# A nanobody against Csm2

The target is the CRISPR system Cms protein Csm2, from Pseudomonadota.

Target sequence: MSYSNTNTSSSPVEWTVTLKLDPPLAGDLFSTQAERAARKCRSSKTENKSTQIRRFYDELVLWHEQVKTAPDPKAKFREIEPYLQMLRAKAAYARARKLIDENFRVLVNALLDGIKDPASLENGKLFFEAFLGFRKFLEMNEK

Starting nanobody, numbered sequentially along the chain: EVQLVESGGGLVQAGGSLRLSCVASGISLRNGINAWYRQPPGNERDWVATIVRERTFYADSVKGRFTVSRDNAKNTLYLQMNSLEPEDTATYYCWDTRHVIWGQGTLVTVSS

A model of the two together, with the target as the first chain:
Amino acid sequence: MSYSNTNTSSSPVEWTVTLKLDPPLAGDLFSTQAERAARKCRSSKTENKSTQIRRFYDELVLWHEQVKTAPDPKAKFREIEPYLQMLRAKAAYARARKLIDENFRVLVNALLDGIKDPASLENGKLFFEAFLGFRKFLEMNEK
Amino acid sequence: EVQLVESGGGLVQAGGSLRLSCVASGISLRNGINAWYRQPPGNERDWVATIVRERTFYADSVKGRFTVSRDNAKNTLYLQMNSLEPEDTATYYCWDTRHVIWGQGTLVTVSS
Repeated sequence: MSYSNTNTSSSPVEWTVTLKLDPPLAGDLFSTQAERAARKCRSSKTENKSTQIRRFYDELVLWHEQVKTAPDPKAKFREIEPYLQMLRAKAAYARARKLIDENFRVLVNALLDGIKDPASLENGKLFFEAFLGFRKFLEMNEK
Repeated sequence: EVQLVESGGGLVQAGGSLRLSCVASGISLRNGINAWYRQPPGNERDWVATIVRERTFYADSVKGRFTVSRDNAKNTLYLQMNSLEPEDTATYYCWDTRHVIWGQGTLVTVSS
């Protein structure tokens, strides 16, 4: 999958992204794709602060741990899936409050679109972990 | 102190092999997301290979020739490079996602 960017002037174009989190995985899912997402979702003075981004990651980790440790991970995933999907609403709310930017809201939705079972949930968590690492690196080394 | 230190680079003829090592200090590589990148002279840093748990991933240009592995007991990431080509000439960097750290790099030069 690739980013979509049409640039005929200096005006911004809406970013789109699709994440394939079910096997077979793209070889660069946790590298190039995560880095591109991190560049699109950099912090500003008011939006995409690390504390806001971290809230989404922490909730994803919470659901991943519940599914991973369950006696029947597939059954557990079906049980928690509606609550996991509530992250879409949480992203919409954070966007309306201008706590996150549109790019990060799009990323959250693309991530949730790709999560369909315990394996893709784990891959989504790992993608988000890689994304956070690159975001932090960019904050420390680029302005 | 926390650092990643690459070694094993050098000059090698095309068709040859090299094994790069990346020793981590002050952090553990166990169960992490670790990767090798390379920066050819005058170019941007390119992704080469990633290891996530026991799963490995490779850029198309190195698939079948390079192998990434990790020895948790030695806290070391490896890159075995076979069938080297002049296009593989670059400074190779080790990356750890969790700790957000790069090594200083090791130069690999492949002569024709």

All structures and binding effects here are inferred by computation, not observed in experiments.

## CDR3 and the target helix around A130

The first variant is T97→I, in CDR3, where threonine rests against target A130. Predicted affinity following the replacement turns out much lower, and no reliable binding pose emerges. Isoleucine is larger and lacks the hydroxyl, which may sit badly with this parent's neighbouring residues. The starting design remains the parent.

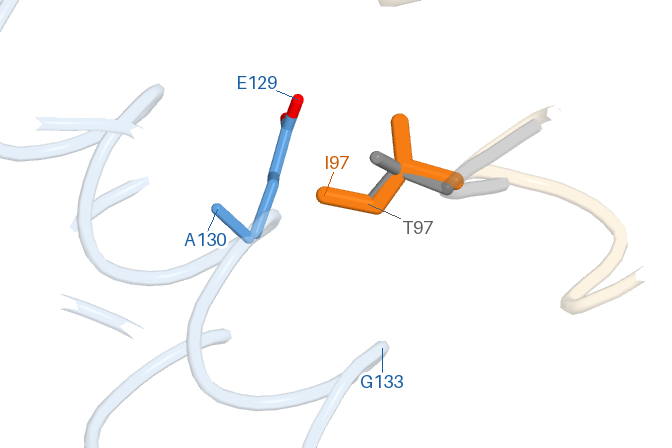
T97→I beside target E129, A130 and G133, with the old side chain gray, the new one orange and target residues blue. The close-ups each come from a single predicted structure, whose polar contacts are dashed; the text follows the consensus of the predictions, so the two can differ.

## CDR1 and CDR2 around target F30

I33→M + F57→Q replaces a CDR1 isoleucine touching target E129 and a CDR2 phenylalanine lying on target L25, G27 and F30. With both in place, the binder is expected to bind far worse. Its position on the target becomes uncertain, and this variant alone cannot show which replacement is responsible.

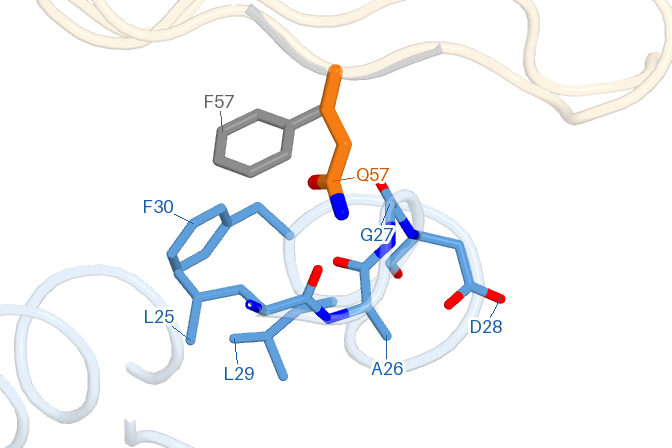
F57→Q, overlaid on the parent's pose, near target L25, G27 and F30.

I33→M is next made alone, changing only the residue against target E129. Set against the parent, this variant is a much stronger predicted binder and becomes the new parent. M33 reaches target F30, L126 and A130, and binder R53 no longer lies close to the like-charged target K125. Methionine's flexible, unbranched chain probably suits this hydrophobic patch. The result also points to F57→Q as the harmful part of the previous pair.

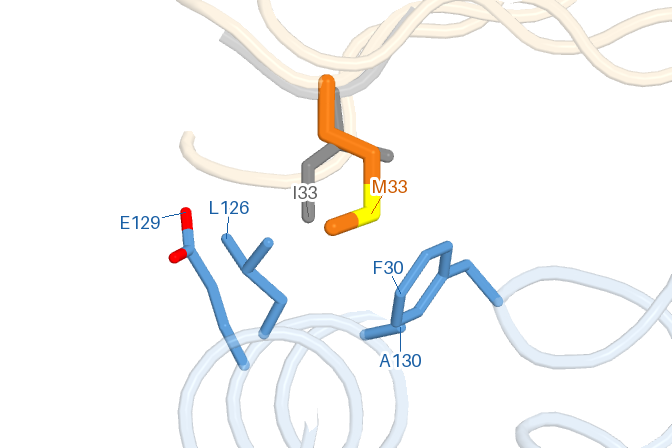
I33→M among target F30, L126, E129 and A130.

## CDR2 and CDR3 along the interface

R53→P + R98→E + V100→N alters three binder residues. R53 in CDR2 forms a salt bridge with target E122. In CDR3, R98 grazes target E129, and V100 lies on target G133, K136 and F137. The combination severely compromises predicted affinity, leaving no dependable pose. Proline may distort CDR2, glutamate may repel target E129, and asparagine offers less nonpolar surface, but these effects cannot be separated.

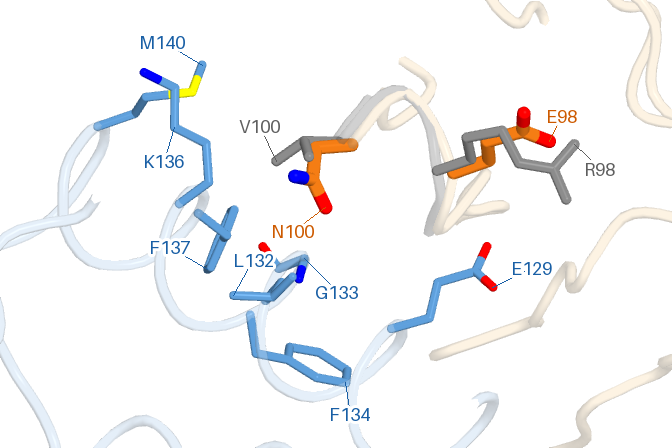
V100→N + R98→E, overlaid on the parent's pose, near target E129, G133, K136 and F137.

T50→L + F57→D changes two CDR2 residues, a threonine that brushes target S31 and the phenylalanine on target L25, G27 and F30. The modelled interface binds far worse, without a settled orientation. Aspartate puts a charge against nonpolar groups, a likely cost given the glutamine result, though leucine may contribute.

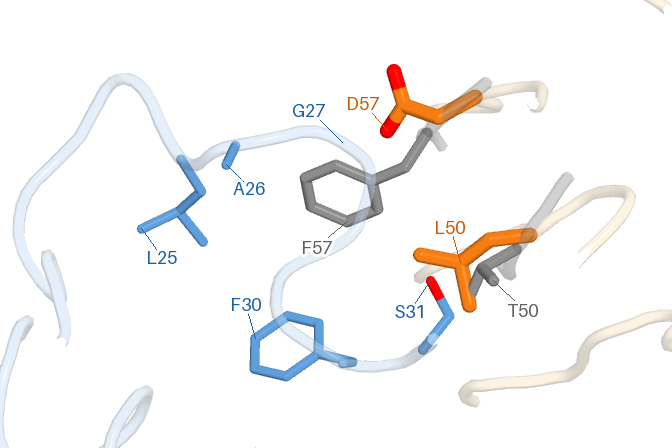
F57→D + T50→L near target L25, G27, F30 and S31.

V100→P changes only the valine on target G133, K136 and F137. Computed affinity turns out much lower. P100 keeps the first two contacts but loses target F137. In this parent's CDR3, the rigid ring apparently cannot reach the aromatic side chain.

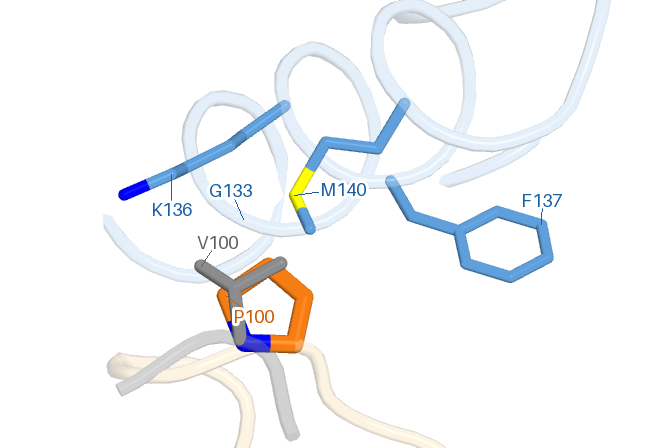
V100→P beside target G133, K136, F137 and M140.

M33→L + F57→L + V100→I exchanges hydrophobic residues at three sites: target F30, L126 and A130 for the first, target L25, G27 and F30 for the second, and target G133, K136 and F137 for the third. With these in place, the binder is predicted to bind far worse and cannot be placed reliably. Shape probably matters as well as hydrophobicity, although no single site can be blamed.

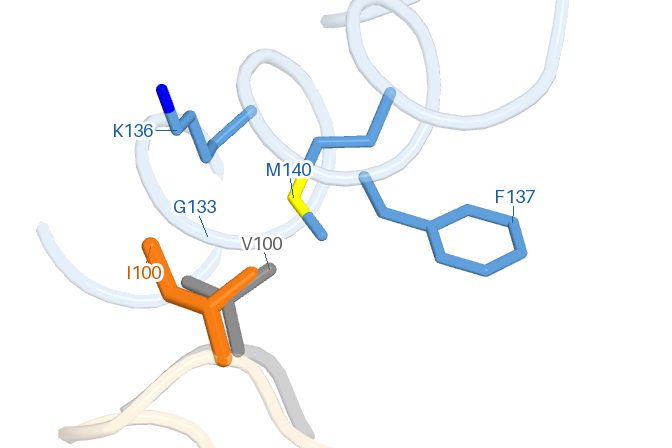
V100→I, overlaid on the parent's pose, near target G133, K136 and F137.

## CDR2 and the patch around target N123

R55→Y replaces a CDR2 arginine that hydrogen-bonds to target N123. Against the parent, this variant is a much weaker predicted binder, with no trustworthy pose. Tyrosine can hydrogen-bond too, but its stiff ring may be unable to reproduce arginine's reach and geometry.

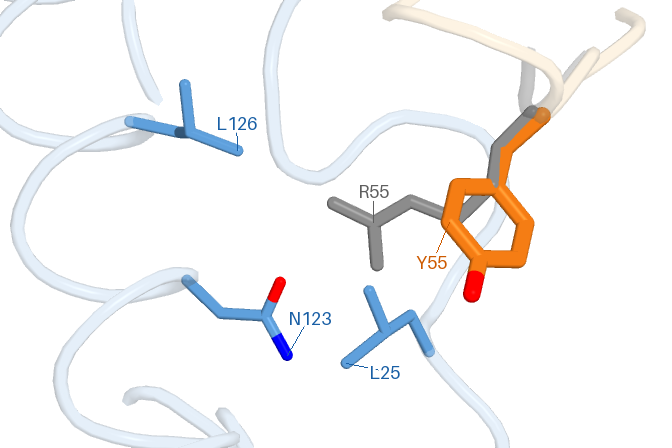
R55→Y, overlaid on the parent's pose, near target L25, N123 and L126.

R53→T + V100→Q replaces the arginine paired with target E122 and the valine on target G133, K136 and F137. The pair sharply compromises computed affinity, and the docking becomes uncertain. A polar amide may be a poor partner for target F137, but its effect is not isolated from that of the threonine.

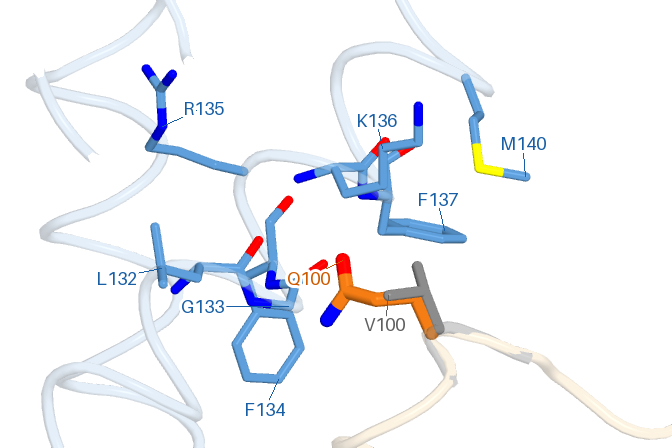
V100→Q, overlaid on the parent's pose, near target G133, K136 and F137.

M33→W + V52→F enlarges two neighbours that both touch target F30 and L126, with M33 also meeting target A130. The interface is predicted to bind far worse, and no convincing pose remains. Two large rings probably overcrowd the shared patch. The parent still carries only I33→M.

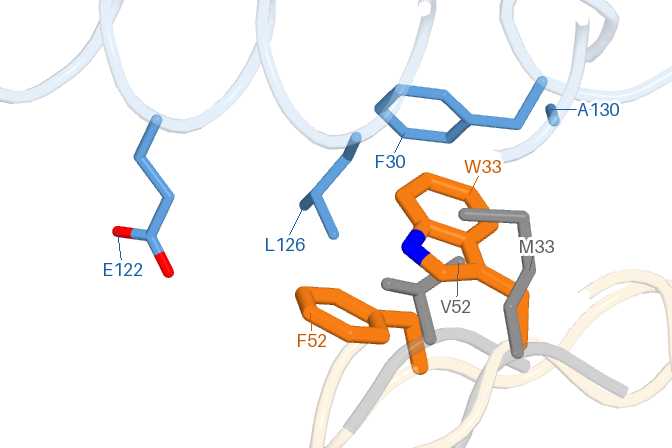
M33→W + V52→F, overlaid on the parent's pose, near target F30, L126 and A130.

## The helical face from target E122 to F137

R53→S + T97→I replaces the arginine bridging to target E122 and the threonine on target A130. Predicted affinity turns out higher, and both replacements are carried forward. S53 makes no lasting contact, I97 lies on target A130, and M33 loses its contact with target F30. The extra nonpolar surface at 97 may be useful now that its surroundings differ. The same isoleucine fared badly in the starting design, which had neither M33 nor S53.

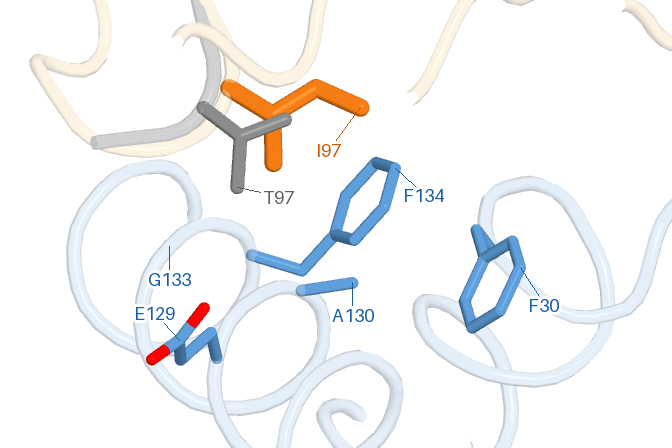
T97→I among target F30, E129, A130, G133 and F134.

T50→S + W95→G + V100→P shrinks the threonine near target S31, removes the CDR3 tryptophan lying on target F134 and F137, and replaces the valine on target G133, K136 and F137. With all three in place, the binder is expected to bind better, and this becomes the parent. S50 still only skims target S31, and G95 has no persistent contact. P100 now reaches all three of valine's partners, including target F137, while binder R98 settles against target E129. Removing the tryptophan may let CDR3 shift enough to accommodate proline, but I97 and S53 are also new since proline was tried alone.

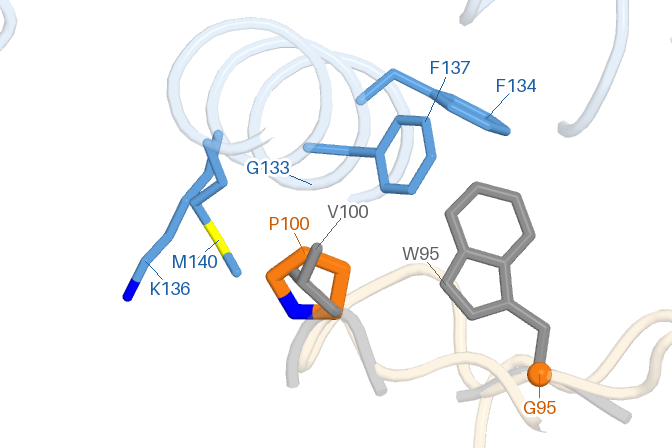
V100→P + W95→G near target G133, F134, K136 and F137.

F57→Q + I97→V + H99→N changes the ring on target L25, G27 and F30, the isoleucine now touching target A130 and F134, and a CDR3 histidine at the edge of target K136. Compared with the parent, this variant is a much weaker predicted binder and has no well-defined pose. That fits the earlier losses whenever F57 is replaced, though the other two replacements may add to it.

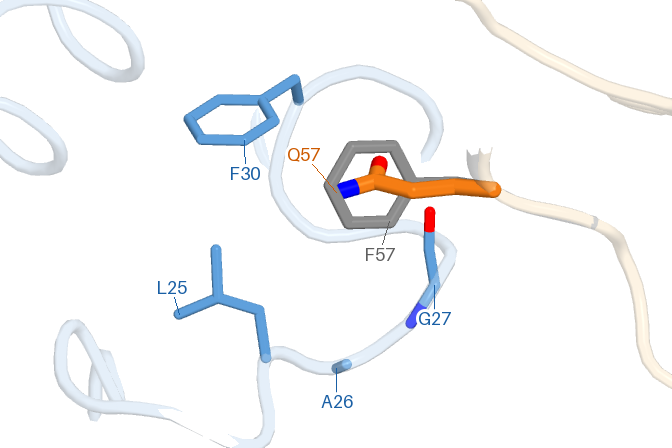
F57→Q, overlaid on the parent's pose, near target L25, G27 and F30.

M33→I restores the starting residue where methionine touches target L126 and A130. The replacement greatly compromises modelled affinity. I33 touches the same two residues, so the contacts do not explain the drop. Still, methionine is now favored over isoleucine in two different backgrounds.

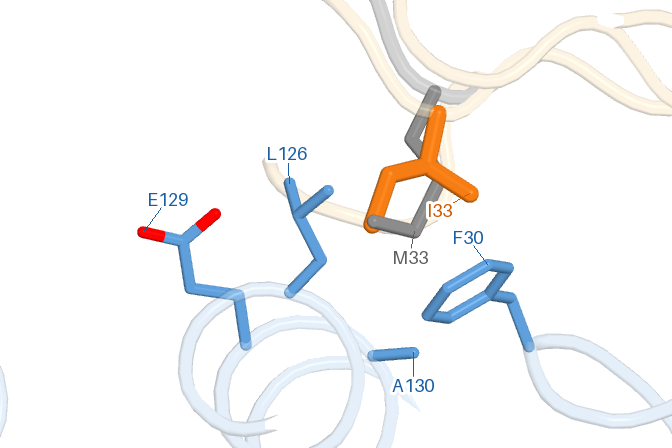
M33→I among target F30, L126, E129 and A130.

S53→R restores arginine where serine only lightly meets target E122 and L126. The interface is predicted to bind about the same, so the parent keeps serine. The salt bridge with target E122 returns, perhaps repaying little more than the cost of displacing water and ordering a long side chain. This suggests that the gain from R53→S + T97→I came mainly from isoleucine.

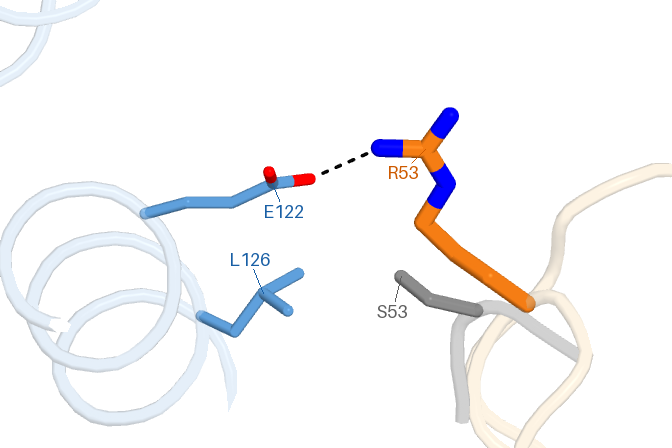
S53→R beside target E122 and L126.

## The whole interface

The best design carries I33→M + T50→S + R53→S + W95→G + T97→I + V100→P. It is predicted to bind far better than the starting nanobody, with a confidently modelled interface.

Final sequence: EVQLVESGGGLVQAGGSLRLSCVASGISLRNGMNAWYRQPPGNERDWVASIVSERTFYADSVKGRFTVSRDNAKNTLYLQMNSLEPEDTATYYCGDIRHPIWGQGTLVTVSS

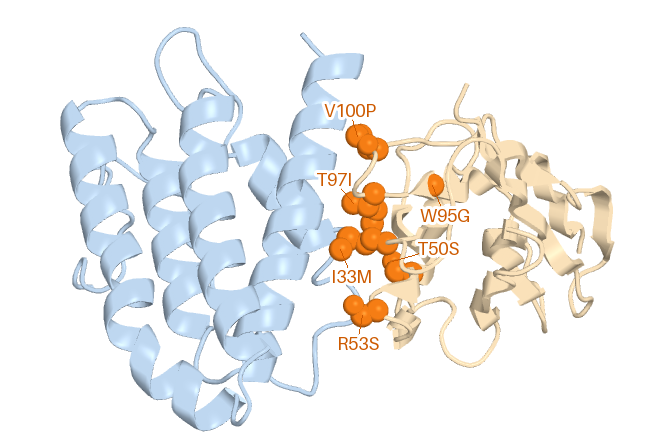
The final complex, with the target pale blue, the binder pale orange and the side chains that differ from the start as orange spheres.

The predictions favor close, mostly nonpolar packing on two adjoining target surfaces. On the stretch from target L25 to S31, they favor keeping the aromatic ring of binder F57, alongside framework W47, which covers target G27, D28 and S31. Compact binder V52 spans target F30 and L126.

On the helical face, the clearest preference is for flexible methionine at binder position 33, against target L126 and A130. Binder I97 covers target A130 and F134, P100 meets target G133, K136 and F137, and framework W102 also rests on target F137. I97 and P100 depend on their surroundings, since each lowers predicted affinity when introduced alone into an earlier parent.

Among polar contacts, the predictions favor keeping binder R55 for its hydrogen bond to target N123. Binder R98 forms a salt bridge with target E129 in the final model, though its value is not tested alone, while a bridge to target E122 appears optional. The predictions disfavor isoleucine at binder position 33 and tyrosine at 55. On evidence from combined replacements, they also disfavor giving up the ring at 57, placing large aromatics at both 33 and 52, and putting polar amides at 100.